Q: What surface does this minibinder cover on its target, a bacterial MaoC family dehydratase?

The target sequence is: MTNPWTSVPSVRRCGAPNPSRRASTVVDYDPALIGKVFEITEPVTVTPEMIRNFCEALGETNPLYTDEQAAKNGPYGGIVAPPAFAITFRNGRHFFQNIPRFGRSGFDAGKDVEFVSPIRPGDQVTLNSSVKEIYEKTGRSGSMVFVVVRSTLKNQRGEVVAHIDHRFMHRA

The 64-residue starting binder is: MSLLDKYPSVEYARRLAKKYFGRLAEPAYHGRRVRFTAEENARLLEIMRDLLEHDAEEKRRRAQ

Predicted structure:
């Protein structure tokens, strides 16, 4: 069983910004790393039952997601999953192994979810992961390096459904 | 570990999940972004899994 959500240690401390070195102290890394897909998951076929189960579990009642007749007459021509369904897909077993590391250890610093288009019954969804950006912040406690890993959800037609940007913080 | 080991009731767990996932409920596309802190992210994923597992167990029990 793989659970990418539980493997990152936490740090609750935050120092005040300390203006120090500028671009000349930017973290060194291979620029070709940015945007290079390092993992594509096995496709997951989205079934109507998966969407129903998700809606029931979370108390979602919007007829665009739960009522076939209403959804057919709605803007999408049929049931779509709620946008939140996009966060249920798991990254592959090598996800954390491919995240660049700086200094001691990396900590989860949260995520951003960007919605692009709906997930539909019958879609086959993959997560396509790459490093989106690496940047440094200098604070009272020293330098912090942030790595943003983007998992792009694509359907079987290659269309982007969502982006999930995972932020990791490394303390030198 | 059952849902009731972590939450005082199933109804409480669903209300909590609705609070977190409600930020994601609107069908707004074309680049809408929602940001989660590390703590919010961890809690969101945990409660989602717990509820899905609970409901799957209940469905199996009813099918007997």
């Amino acid at each position: 069983m793989t659970n990418p959500w539980t493997s990152v240690p936490s740090v609750r401390r935050c120092g005040a910004p300390n203006p120090s070195r500028r671009a000349s102290t930017v973290v060194d890394y291979d620029p070709a790393l940015i945007g290079k897909v390092f993992e594509i998951t096995e496709p997951v076929t989205v079934t109507p039952e998966m969407i129903r189960n998700f809606c029931e579990a979370l108390g979602e009642t919007n007829p665009l997601y739960t009522d076939e007749q209403a959804a057919k007459n709605g803007p999408y021509g049929g049931i779509v999953a709620p946008p939140a369904f996009a966060i249920t897909f798991r990254n592959g077993r090598h996800f954390f192994q491919n995240i660049p590391r700086f200094g001691r250890s990396g900590f989860d610093a949260g995520k951003d979810v960007e919605f692009v288009s709906p997930i539909r019954p019958g879609d086959q969804v993959t997560l396509n992961s790459s490093v989106k950006e690496i940047y440094e912040k200098t604070g009272r406690s020293g330098s912090m390096v942030f790595v943003v890993v983007r998992s792009t959800l694509k359907n079987q037609r290659g269309e982007v459904v969502a982006h999930i940007d995972h932020r990791f913080m490394h303390r030198a | 570990m059952s849902l009731l080991d972590k939450y005082p009731s199933v109804e409480y767990a669903r209300r909590l999940a609705k609070k977190y996932f409600g930020r994601l409920a609107e069908p707004a596309y074309h680049g809408r972004r929602v940001r989660f802190t590390a703590e919010e992210n961890a809690r969101l994923l945990e409660i989602m899994r717990d509820l899905l597992e609970h409901d799957a167990e209940e469905k199996r029990r009813r099918a007997q």

A: It covers the exposed edge of a target strand and a neighboring, largely nonpolar helical patch. Binder V34 and F36 pair with the strand through backbone hydrogen bonds to target V113 and K111, while the binder's two helices lie against target F54, A57, L58, A84, I87 and F115. All structures and effects on binding here are computed, so they are plausible estimates rather than measurements. Each mutant is compared with the baseline, the best design up to that point.

Q: What does K18R/F21R/Y29E do to the starting binder?

A: It is predicted to be deleterious. In the first helix, F21 rests against target F54, L58, A84 and I87; arginine trades this for a salt bridge with target E60 and a hydrogen bond to the backbone of L58. Y29 lies against target Y76, P83 and F115 through P118, whereas glutamate finds no lasting partner. Position 18 stays peripheral. Lost nonpolar contact may outweigh the new polar bonds, but the mutations are not separated.

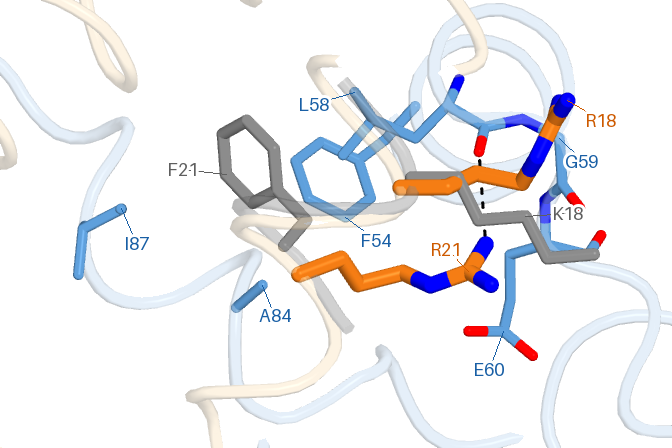
F21R and K18R, with old side chains in gray, new ones in orange, and target F54, L58, G59, E60, A84 and I87 in blue. In every panel, a dashed line is a polar contact in that particular model; a bond that most other predictions lack is treated as absent in the text.

Q: How about L52I, in the second helix?

A: Predicted binding is weaker, so the starting design remains the baseline. Leucine sits against target A57, which isoleucine only grazes, and binder M48 loses contact with target T88. Isoleucine branches closer to the backbone, a shape that may fit this helical site less well.

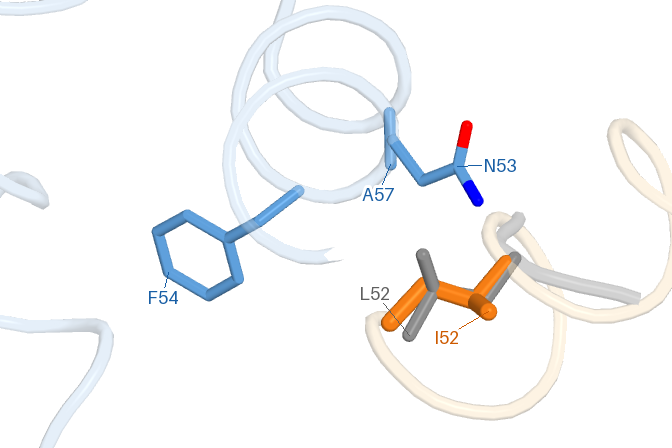
L52I beside target N53, F54 and A57.

Q: And A38G, at the start of that helix?

A: It is predicted to be highly beneficial and enters the baseline. Alanine presses against target D108 and A109, while glycine only skims that stretch. Elsewhere, binder R14 gains contact with target L58 and G59, and binder M48 with target I87, although some contacts go, including the hydrogen bond from binder A25 to target Y65. Removing a methyl group beside the target strand may let the whole binder settle more comfortably.

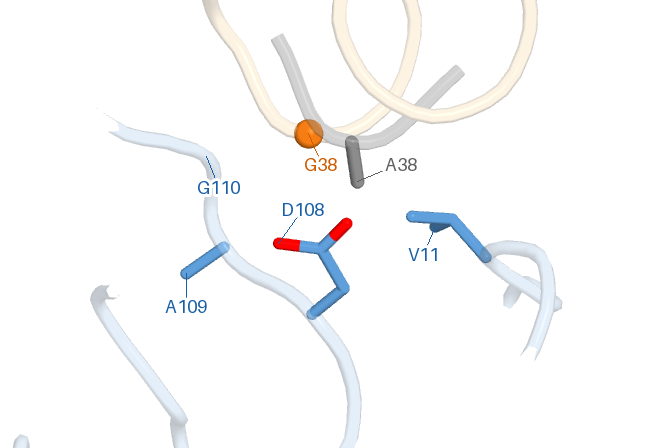
A38G with target V11, D108, A109 and G110.

Q: What happens with L52P?

A: It is predicted to be severely damaging. In this baseline L52 meets target F54, and proline holds no persistent contact. Proline also lacks the amide hydrogen needed for helical hydrogen bonding, so it probably distorts the second helix as well as removing a nonpolar contact.

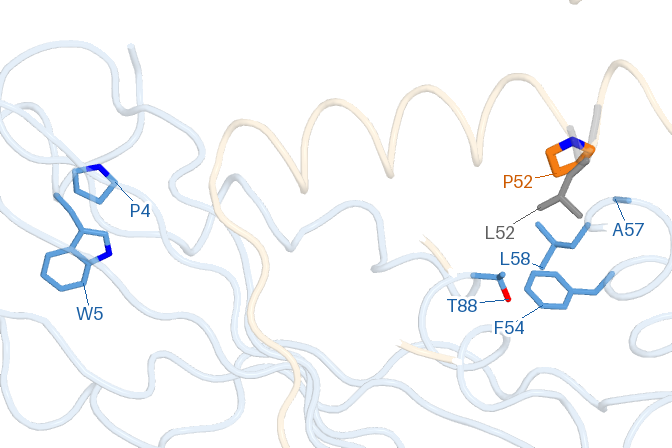
L52P with target P4, W5, F54, A57, L58 and T88.

Q: What about R62A, near the binder's C terminus?

A: It is predicted to be neutral and is not carried forward. Neither side chain engages the target consistently, which fits the lack of effect.

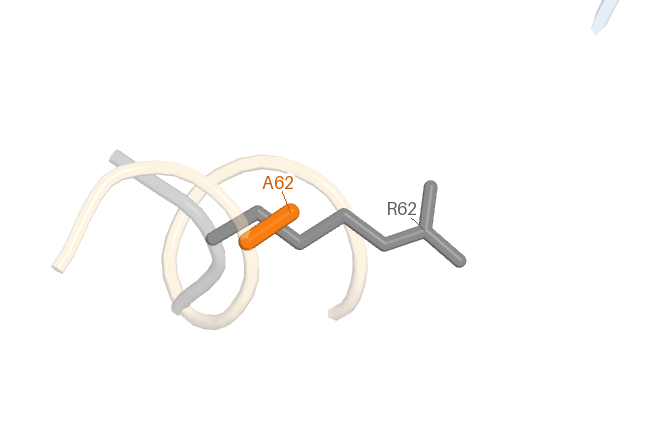
R62A, with no target residue near enough to draw.

Q: How does F21W fare?

A: It is predicted to be tolerated, without an advantage, so F21 stays. Phenylalanine now contacts only target A84, and the larger tryptophan also reaches target L58 and E60. That extra contact brings no evident gain.

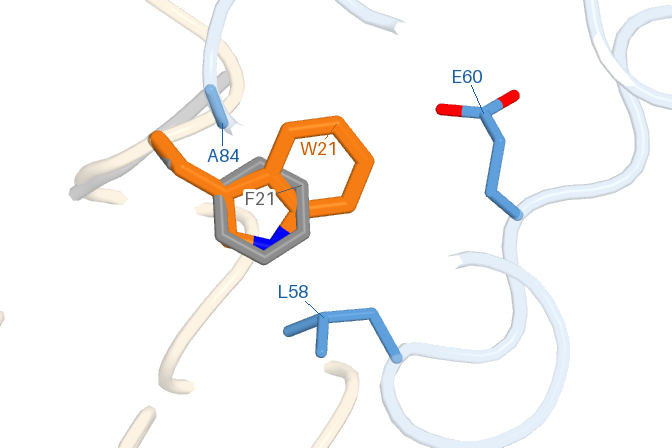
F21W alongside target L58, E60 and A84.

Q: And A17G, a turn earlier in the first helix?

A: Predicted binding is about the same, and the baseline stands. Alanine's glancing contact with target L58 disappears. Binder L24 and A25 gain backbone hydrogen bonds to target A84 and Y65, while binder F21 and F36 lose some packing, so the shifts may cancel.

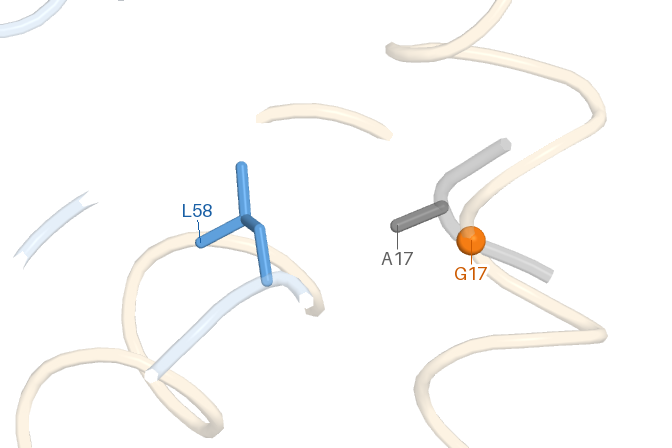
A17G next to target L58.

Q: What comes of L24I/V34P/R49P?

A: This mutant is disfavored by the calculation. I24 keeps leucine's contacts with target A84 and F115 and adds P83 and I87. In the binder strand, P34 retains a backbone hydrogen bond with target V113, but neighboring binder R33 loses its salt bridge to target D112. P49 brushes target N91, where arginine had no stable partner. Prolines in a strand and a helix plausibly strain the backbone, though no single mutation can be blamed.

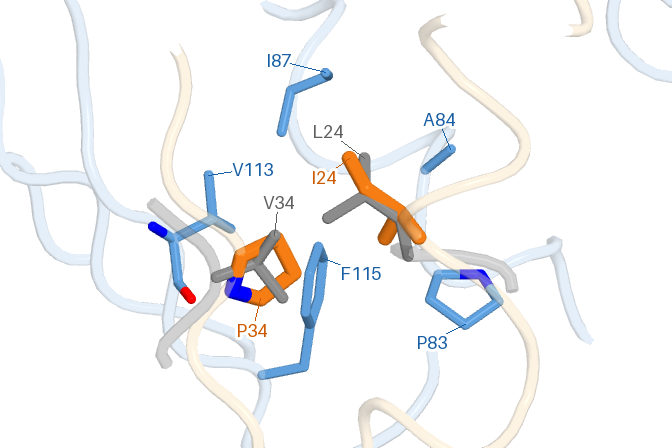
L24I and V34P with target P83, A84, I87, V113 and F115.

Q: What is the effect of E53N?

A: It is predicted to be neutral. Neither glutamate nor asparagine at this second-helix position keeps hold of the target, and E53 stays.

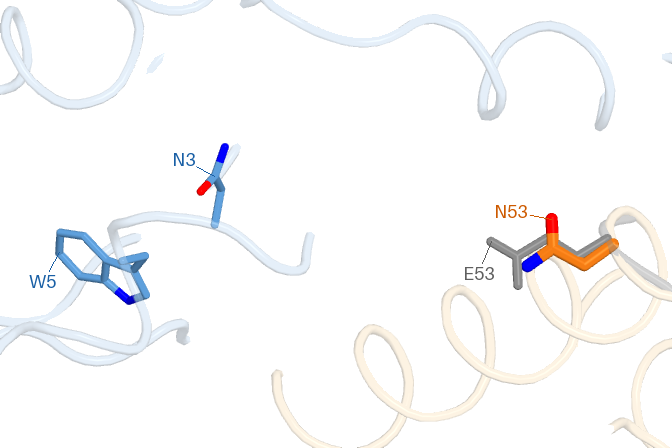
E53N near target N3 and W5.

Q: And E53Y, at the same place?

A: It is level with the baseline by the score and is not kept. The aromatic ring finds no lasting partner either, suggesting that this position contributes little to the interface.

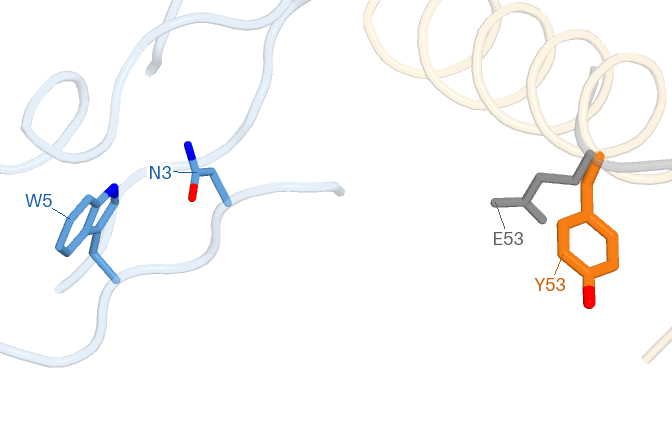
E53Y near target N3 and W5.

Q: What does F36R do in the binder strand?

A: Predicted binding is far weaker. Arginine preserves the backbone pairing with target K111, but loses phenylalanine's packing against target K111 and V113 and its backbone hydrogen bond to target R167. Binder N41 also loses a hydrogen bond to target D108. The ring probably anchors the strand by covering the valine and the lysine's hydrocarbon stem, a job poorly suited to a charged group.

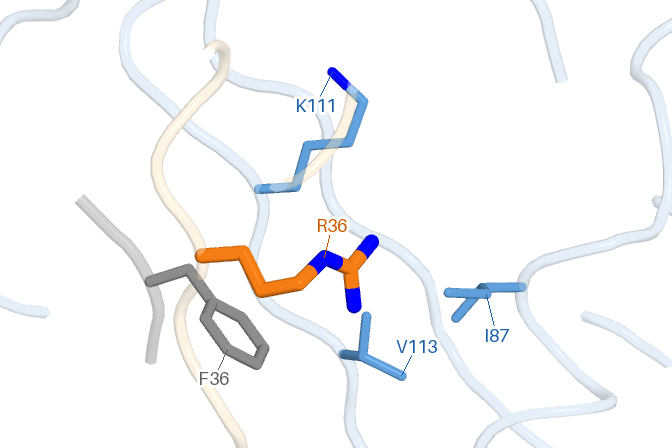
F36R with target I87, K111 and V113.

Q: How about R32G, in the loop before that strand?

A: It is predicted to be tolerated, leaving the baseline unchanged. Both residues make only faint contact with target V113, E114 and F115, so the arginine side chain appears dispensable.

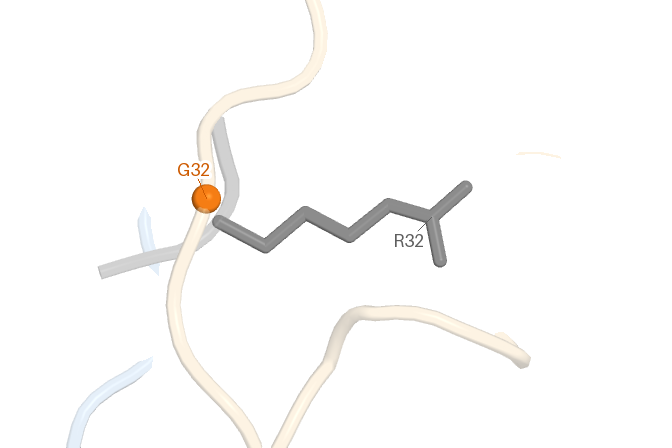
R32G, with no target residue close enough to be shown.

Q: Where does Y29Q/T37H/D55E rank?

A: It is markedly inferior by the score. Y29 spreads across target P83 and F115 through P118, whereas glutamine merely grazes F115. Loop position 37 stays marginal. E55 keeps aspartate's contact with target A57 and now also lies against target E56, a like charge already close by. Lost aromatic packing and repulsion could both contribute, but their shares are unresolved.

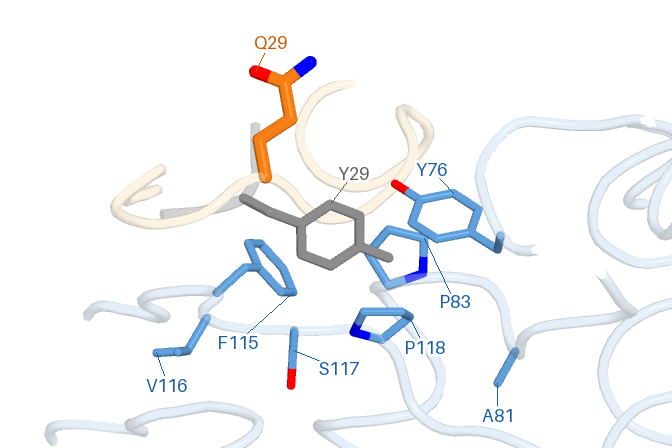
Y29Q with target Y76, A81, P83 and F115 through P118.

Q: What about R14Q/F21T/L44M?

A: It is predicted to be advantageous, and all three mutations join A38G in the baseline. Q14 preserves arginine's hydrogen bonding to the backbone of target E56 and A57, so that interaction apparently needs no positive charge. T21 touches target A84 as phenylalanine does. In the second helix, M44 settles against target I87, which leucine scarcely reaches, and binder L24 adds contact with target V113. Methionine's flexible reach is a possible explanation, but the gain belongs to the combination.

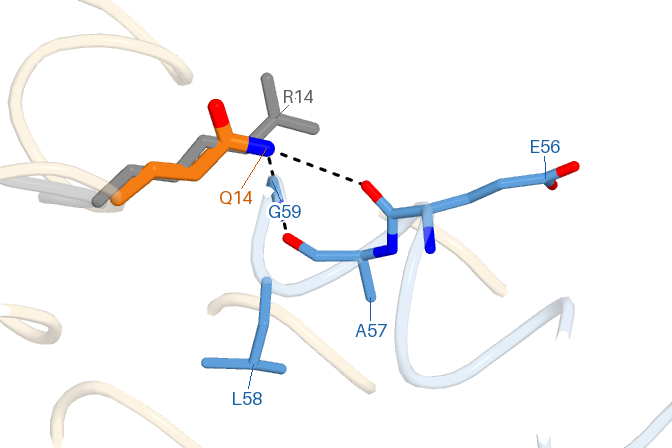
R14Q beside target E56, A57, L58 and G59.

Q: How does Y29E/R33K/N41D compare?

A: Predicted binding is essentially unchanged, and the mutant is set aside. E29 gives up tyrosine's packing and its hydrogen bond to the backbone of target A81. K33 lacks arginine's salt bridges to target D112 and D165. D41 replaces hydrogen bonds to target D108 and K111 with a salt bridge to K111, while sitting near the negative D108. The new bridge may compensate, but the contacts do not readily explain why so many losses cost so little.

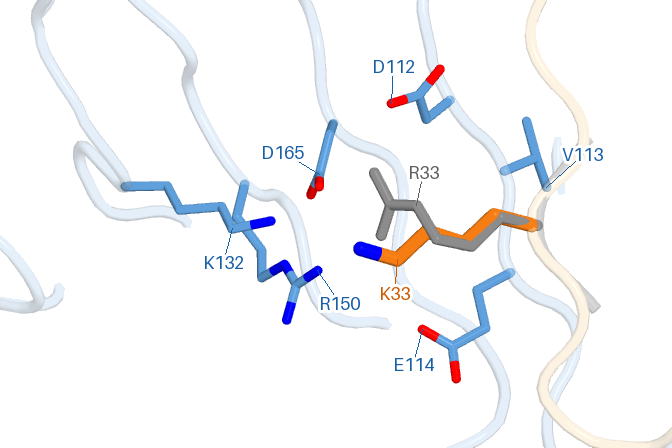
R33K with target D112, V113, E114, K132, R150 and D165.

Q: And G31N, in the loop?

A: The calculation neither favors nor disfavors it, so glycine stays. Both residues lightly touch target E114 and F115, and asparagine adds only a faint contact with target V116.

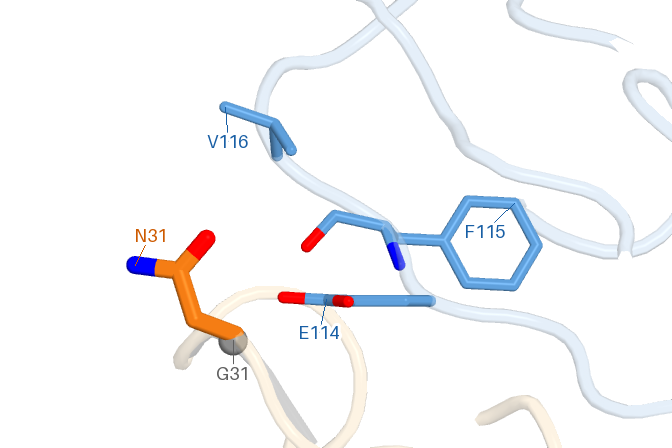
G31N near target E114, F115 and V116.

Q: What does P27A do, late in the first helix?

A: It is predicted to be beneficial and is kept. Proline has no consistent target contact in the baseline, whereas alanine nestles against target F115. Binder V34 gains packing against target V113, while binder Y29 loses its contacts with target A81, P83 and F115. Replacing proline may let this end of the helix sit differently against the target.

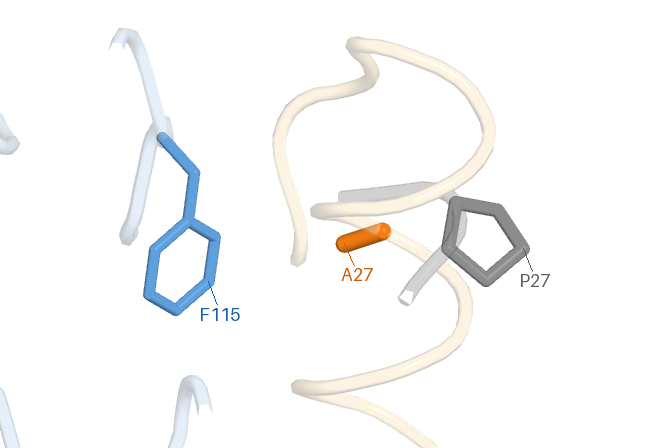
P27A beside target F115, with the old binder laid onto the new pose.

Q: Which design ranks best overall?

A: The one carrying R14Q/F21T/P27A/A38G/L44M. It is far superior to the start by the score, and its interface is predicted with confidence.

Its sequence is: MSLLDKYPSVEYAQRLAKKYTGRLAEAAYHGRRVRFTGEENARMLEIMRDLLEHDAEEKRRRAQ

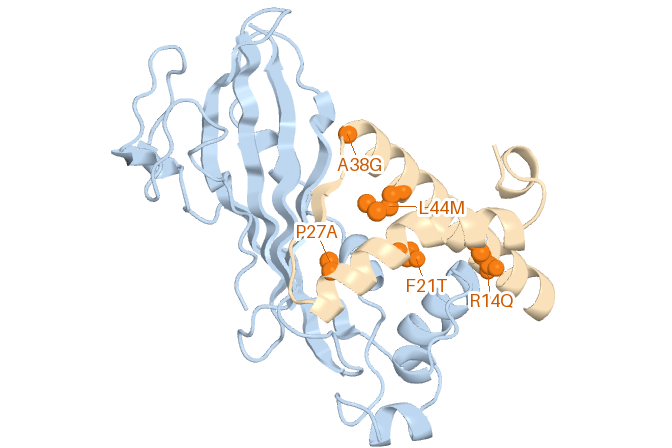
The whole final complex, with the target in pale blue, the binder in pale orange and side chains that differ from the start as orange spheres.

Q: What, then, does this target want from a binder?

A: The predictions favor a short strand at binder positions 34 to 36, paired with target V113 and K111, with phenylalanine at 36. Just beyond it they prefer glycine to alanine at 38, the largest gain traceable to one mutation.

On the helical patch, the best design places nonpolar M44, M48 and L52 over target I87, F54, A57 and L58, while binder L24 and the small A27 and A28 gather around target F115. Polar contacts complete the interface: binder Q14 bonds to the backbone of target E56 and A57, binder N41 to target D108 and K111, and binder K59 forms a salt bridge with target E56. Position 21 does not need a large ring, and 17, 31, 32, 53 and 62 accept the substitutions tried.

The predictions argue against arginine at 36 and against isoleucine or proline at 52. Arginine at 21, prolines at 34 and 49, and glutamate at 55 warrant caution, though each is disfavored only together with other mutations.